The target is a DUF4240 domain-containing protein from Bacteroidota.

Target sequence: MKWYAVRRLVRDRFGKRPDLNAILYLIGINELGMIKDSFEKEEKEDLMHIAICRLFSQDGYFEYQGRDDEGWPHYTTIKPFPKSNLKEQEELIKKRVVQYFEDERLIGE

Starting nanobody binder, numbered sequentially along the chain: QVQLVESGGGLVQAGGSLRLSCAASGSPLSTFYTGWYRQAPGKQRELVAAITSSGRTLYADSVKGRFTLSRDNAKNTVYLQMNSLKPEDTAVYYCNVQDWDQYWGQGTQVTVSS

Every structure and binding effect described here is computed, not measured.

## T52Y+S54Y+L58H

In the binder's CDR2, Thr52 and Ser54 hydrogen-bond to target Asp46, while Leu58 rests against target Asp68 and His74. Is T52Y+S54Y+L58H likely to harm binding?

Yes, the predicted harm is large. No reliable pose emerges, and the starting design remains the baseline, our best so far. Two tyrosines may crowd Asp46, but the edits cannot be judged separately.

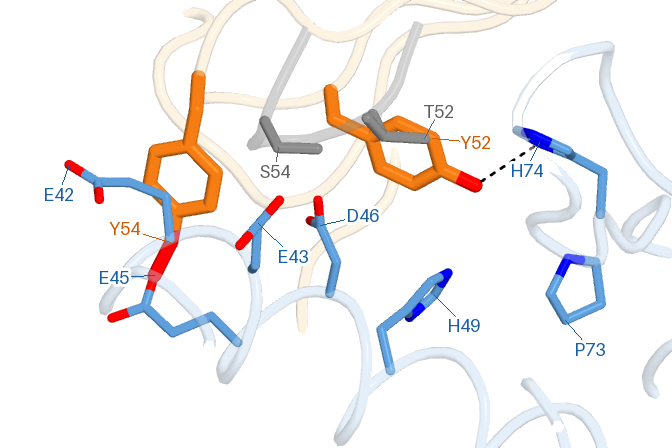
T52Y and S54Y near target Glu42, Glu43, Asp46 and His74, with old side chains gray, new ones orange and target residues blue. Dashes in these pictures mark polar contacts in a single prediction; the text follows the consensus of the predictions, so the two can differ.

## T52S

Binder Thr52 hydrogen-bonds to target Asp46. Would you expect T52S to help the binder engage?

Yes, it should help, and this mutant becomes the baseline. Serine keeps the bond, although binder Arg56 stops packing against target Glu70. The contacts do not explain the gain; perhaps the hydroxyl fits more easily without threonine's methyl group.

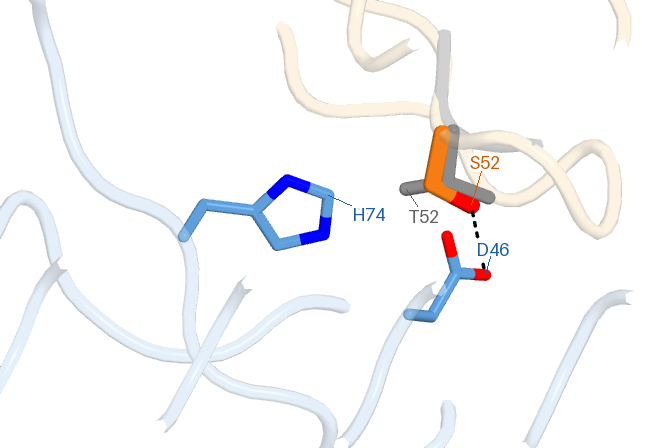
T52S beside target Asp46 and His74.

## Y33F+S52N+L58S

Binder Tyr33, in CDR1, lies against target His49 and His74, hydrogen-bonding to the latter. Ser52 bonds to Asp46, and Leu58 touches Asp68 and His74. What does Y33F+S52N+L58S mean for binding?

Greatly reduced binding is predicted, with no dependable pose, so the baseline stays. A hydroxyl disappears, a hydrogen-bond donor changes shape and a hydrophobic side chain shrinks; any could contribute.

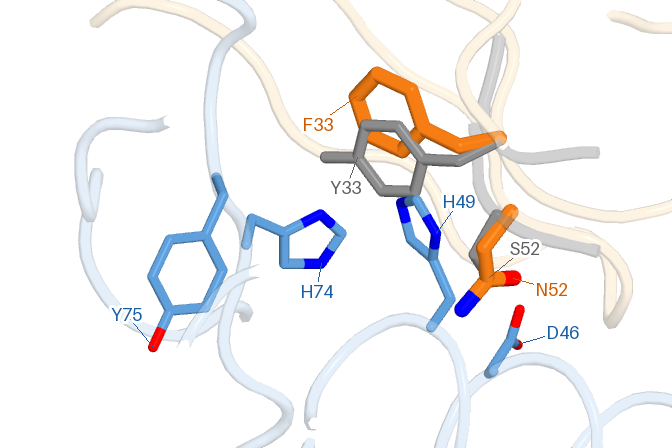
Y33F and S52N laid onto the baseline pose, near target Asp46, His49 and His74.

## S52A

Binder Ser52 offers its hydroxyl to target Asp46. What is your verdict on S52A: help, hindrance or neither?

A major predicted hindrance, and we keep serine. The mutant cannot be placed with confidence. Since alanine is serine without the hydroxyl, the bond to Asp46 probably matters greatly.

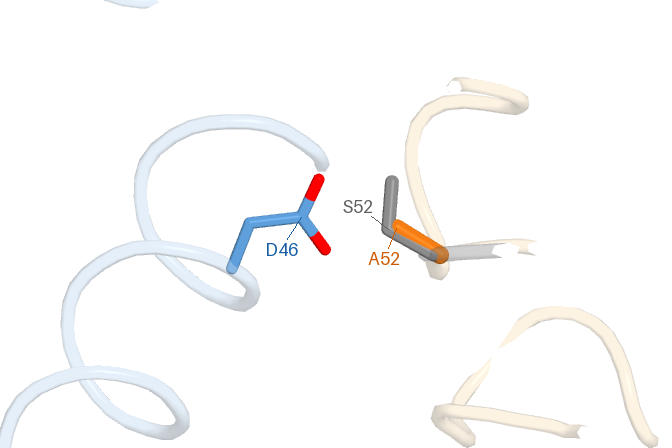
S52A beside target Asp46.

## D99G+D101P

Neither Asp99 nor Asp101, in the binder's CDR3, makes steady contact with the target. Could you say whether D99G+D101P is favourable?

Yes, it is predicted to be favourable, and both edits enter the baseline. Gly99 grazes target Phe81, and Pro101 makes no lasting contact. Nearby, binder Asn96 packs against Thr77 and Gln102 gains a bond to the Phe81 backbone, while Ser53 loses its bond to Glu45. The pair may reshape the loop, or help by removing negative charge near an acidic target.

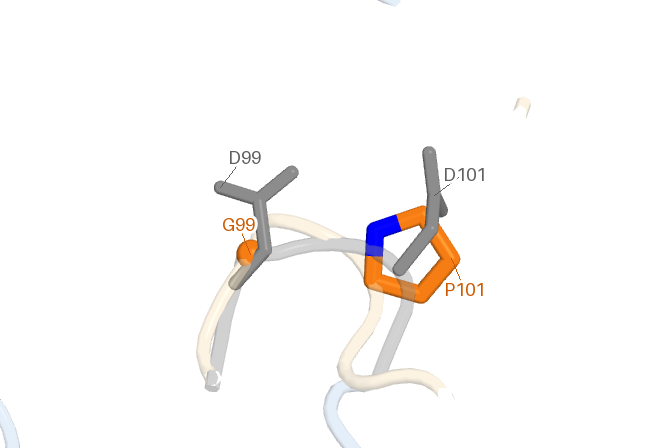
D99G and D101P, with no target residue close enough to draw.

## Y33T

Binder Tyr33 sits against target His49 and His74 and bonds to His74. Is Y33T likely to be harmful?

Yes, severely so in the prediction, and tyrosine stays. Threonine touches only His49. A short, branched side chain probably cannot fill the space that an aromatic ring occupies.

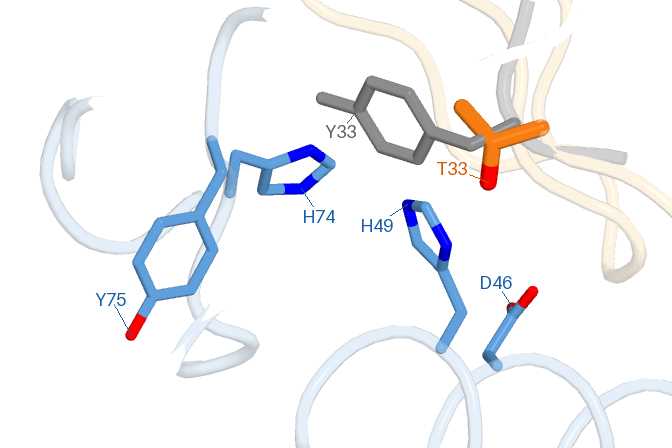
Y33T near target Asp46, His49 and His74.

## S53I+W100I+Q102S

Binder Ser53 touches target Glu42 and bonds through its backbone to Asp46. Trp100 nestles among Phe56, Phe81, Gln89, Leu92 and Ile93 and bonds to Ser84. Gln102 touches Thr77, Pro80 and Phe81 and bonds to the target backbone. Would you expect S53I+W100I+Q102S to improve engagement?

Yes, it should, and all three edits join the baseline. Ile53 keeps the backbone bond and adds packing against Glu45. Ile100 gives up Leu92 and Ser84 but reaches Ile52 and Phe62, and its backbone bonds to Gln89. Ser102 only brushes the target. Elsewhere, binder Tyr33 trades His74 for Asp46, and Tyr37 gains a bond to Thr77.

Isoleucine may fit the hydrophobic pocket better than tryptophan, though no edit can take the credit alone.

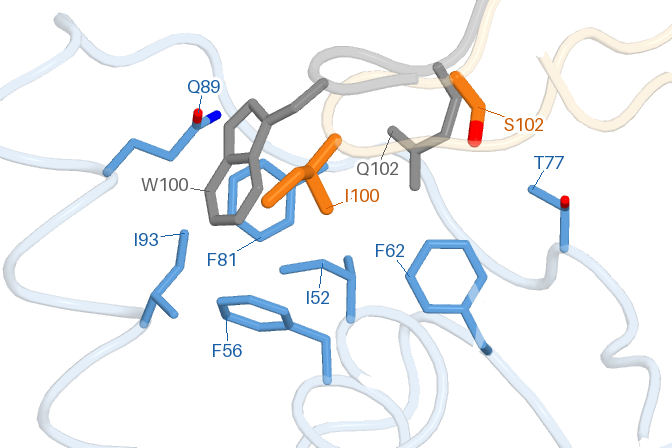
W100I and Q102S among target Ile52, Phe56, Phe62, Thr77, Phe81, Gln89 and Ile93.

## S102T

Binder Ser102 lightly brushes target Phe62 and Thr77. How would you summarise the effect of S102T?

Predicted binding is essentially unaltered, so serine stays. Thr102 packs against Pro80 and bonds to the Phe81 backbone, and binder Pro101 reaches Lys83. These additions bring no clear benefit, suggesting that this edge of the interface contributes little.

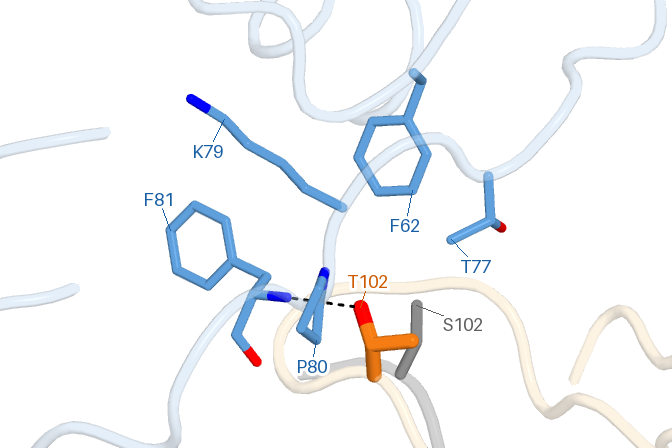
S102T near target Thr77, Pro80 and Phe81.

## Y33H

Binder Tyr33 now rests on target Asp46 and His49. Is Y33H a help, a hindrance or neither?

Neither, really, according to the prediction, and the baseline holds. His33 keeps His49 and hydrogen-bonds to His74, while binder Ile53 takes up packing against Asp46. Unlike threonine, histidine preserves a flat ring, which may be what this site needs.

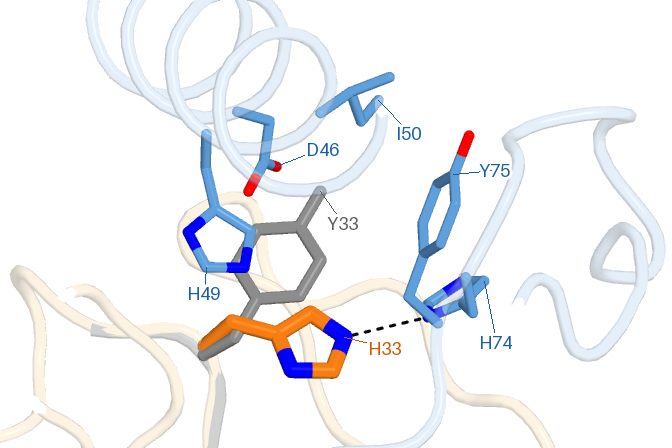
Y33H near target Asp46, His49 and His74.

## I53S+S54F+R56F

Binder Ile53 touches target Glu42 and Glu45, and both it and Ser54 bond to Asp46. Arg56, though close to positively charged Lys36, forms salt bridges with Glu43 and Glu70 and lies against Trp72. Might I ask whether I53S+S54F+R56F is favourable?

No, it is predicted to be strongly unfavourable, with no credible pose, and we discard it. Phenylalanine supplies neither hydroxyl nor charge, so this acidic patch plausibly loses its partners. The individual costs are unknown.

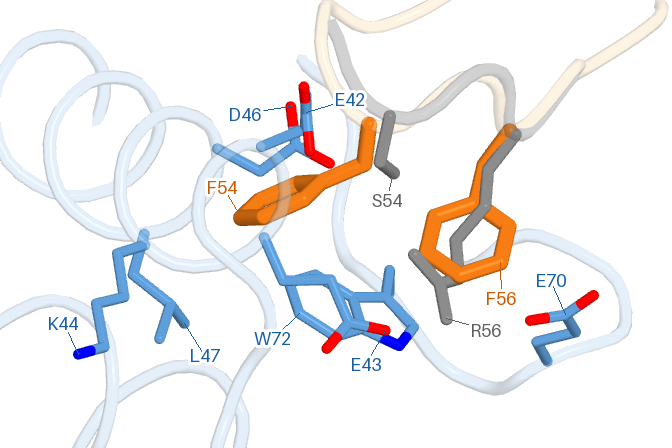
S54F and R56F laid onto the baseline pose, near target Glu43, Asp46, Glu70 and Trp72.

## S54H+Q98Y

Binder Ser54 touches target Glu42 and Glu43 and bonds to Asp46. Gln98, in CDR3, packs against His49, Cys53 and Phe62, bonding to His49, Thr77 and the Tyr75 backbone. Is S54H+Q98Y likely to harm binding?

Yes, heavy harm is predicted, and the baseline stands. The pose becomes uncertain. Either ring could be too bulky to reproduce the hydrogen bonds of the residue it replaces.

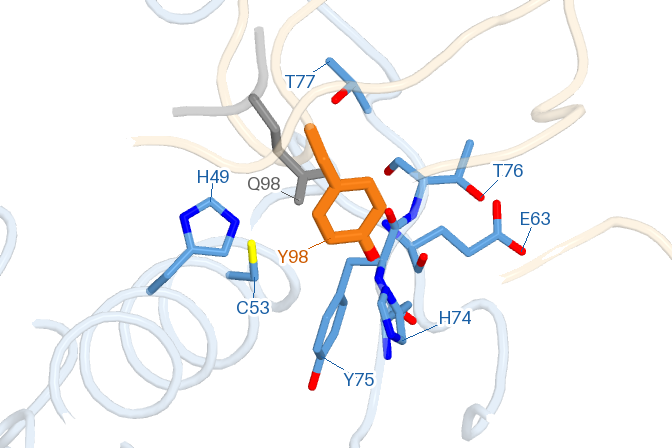
Q98Y laid onto the baseline pose, near target His49, Cys53, Tyr75 and Thr77.

## Y33F

Binder Tyr33 packs against target Asp46 and His49. Would you expect Y33F on its own to help?

No, predicted engagement seems unaffected, and we retain tyrosine. Phe33 keeps both contacts, although binder Tyr37 loses its packing against Thr77. The hydroxyl appears dispensable in this baseline, again pointing to the ring.

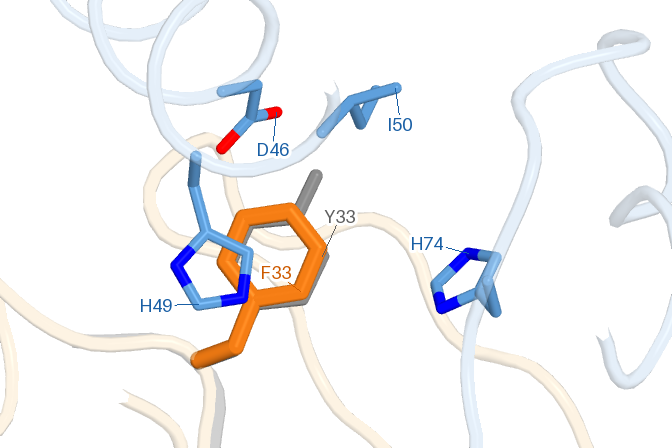
Y33F near target Asp46, His49 and His74.

## Y33H+R56Y+I100V

Binder Tyr33 touches target Asp46 and His49, Arg56 pairs with Glu43 and Glu70, and Ile100 fills the pocket around Phe56, Phe62 and Phe81. What follows for binding from Y33H+R56Y+I100V?

Sharply reduced binding is expected, without a trustworthy pose, so nothing carries forward. Because Y33H alone is tolerated, suspicion falls on removing arginine's charge, shrinking the pocket residue, or both.

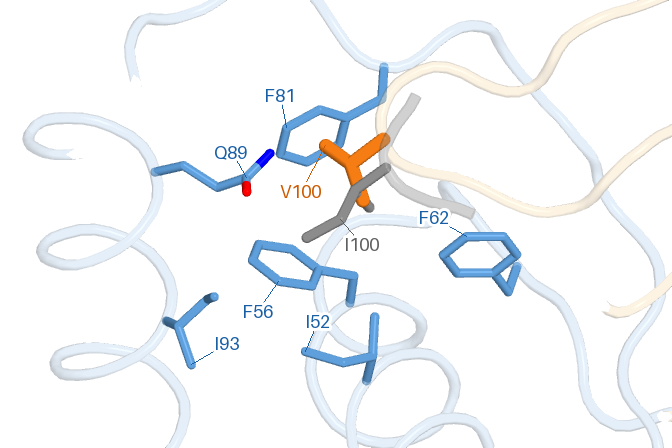
I100V laid onto the baseline pose, among target Ile52, Phe56, Phe62, Phe81 and Ile93.

## T57H

Binder Thr57, in CDR2, only skims target Asp68. What is your verdict on T57H?

Neither help nor hindrance is predicted, and threonine remains. Histidine makes the same glancing contact, so this side chain probably has little role at the interface.

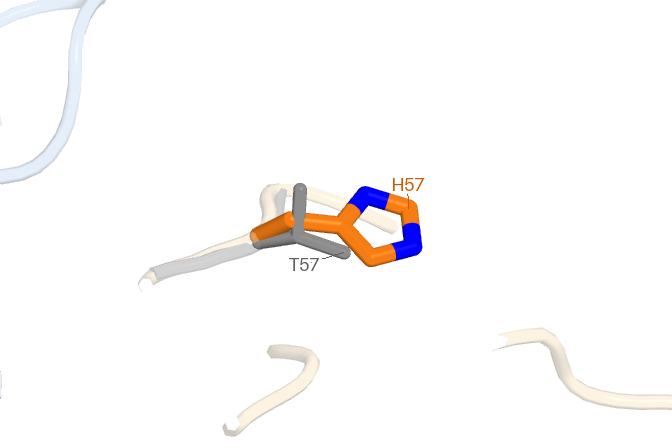
T57H, with no target residue near enough to draw.

## R56S+Q98G+I100V

Binder Arg56 bridges target Glu43 and Glu70, Gln98 bonds to His49, Tyr75 and Thr77, and Ile100 occupies the hydrophobic pocket. Could you say whether R56S+Q98G+I100V is favourable?

No, the prediction is very unfavourable, and the baseline is unchanged. No convincing pose is found. Shortening all three side chains presumably sacrifices salt bridges, hydrogen bonds and packing, in shares we cannot separate.

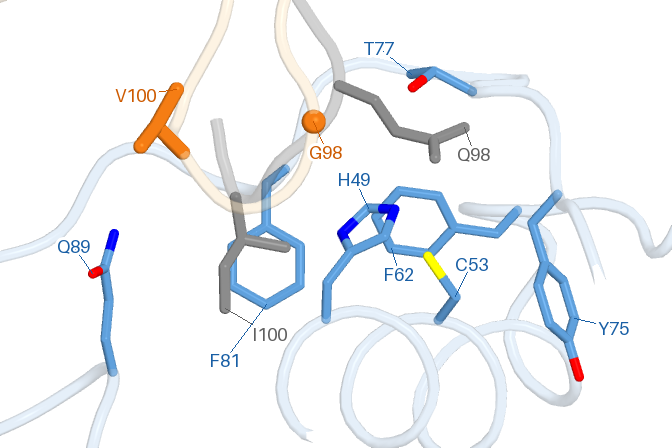
Q98G and I100V near target His49, Phe62, Tyr75, Thr77 and Phe81.

## S52R+N96Y

Binder Ser52 bonds to target Asp46, while Asn96 packs against Thr77 and bonds to it. Is S52R+N96Y likely to be harmful?

Yes, the computed loss is large, and both edits are dropped. Arg52 lies against Asp46 but bonds instead to His74 and the Pro73 backbone. Tyr96 scarcely reaches Thr77, and binder Tyr37 loses a bond to that threonine. Tyr33 regains His74, yet the new contacts apparently cannot replace those lost at Asp46 and Thr77.

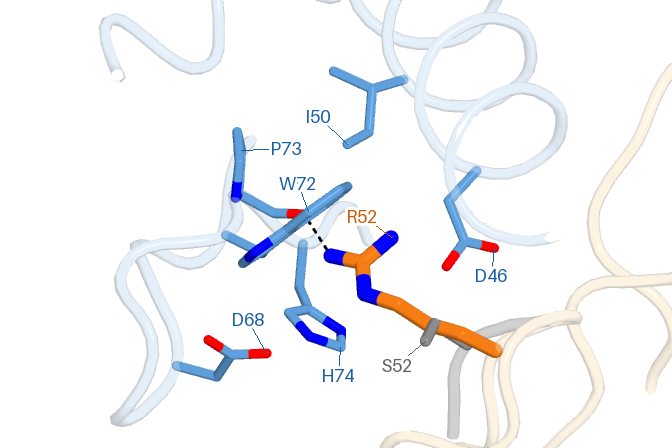
S52R near target Asp46, Pro73 and His74.

## What does this target want?

The best design carries T52S+S53I+D99G+W100I+D101P+Q102S and is predicted to bind far better than the start, with a confidently modelled interface.

Final sequence: QVQLVESGGGLVQAGGSLRLSCAASGSPLSTFYTGWYRQAPGKQRELVAAISISGRTLYADSVKGRFTLSRDNAKNTVYLQMNSLKPEDTAVYYCNVQGIPSYWGQGTQVTVSS

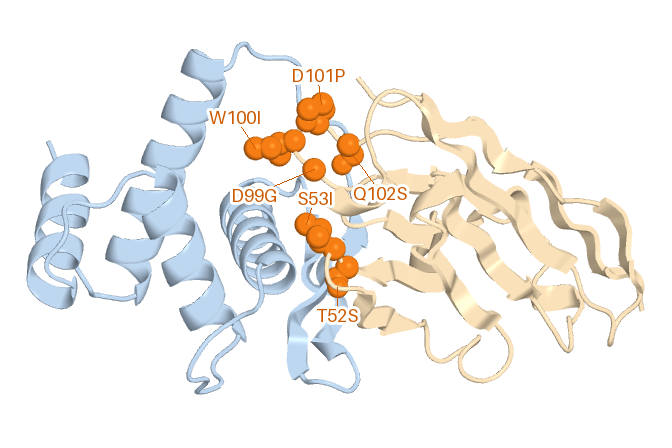
The final complex, with the target pale blue, the binder pale orange and the changed side chains as orange spheres.

The predictions favour a small hydroxyl at binder position 52 for target Asp46, preferably serine, and a ring at 33 against His49, whether tyrosine, phenylalanine or histidine.

With less certainty, since these positions change only in combination or not at all, they favour Ile53 and Ser54 around Asp46, positive Arg56 between Glu43 and Glu70, and Leu58 against His74. Likewise, they favour polar Tyr37, Asn96 and Gln98 around Thr77, and hydrophobic Ile100 in the pocket, flanked by glycine and proline rather than aspartates. Positions 57 and 102 tolerate the single swaps tried.

The predictions argue against removing the hydroxyl at 52 or the ring at 33, and against combinations that put bulky residues at 52 or 54, strip the charge from 56, or replace Asn96 or Gln98.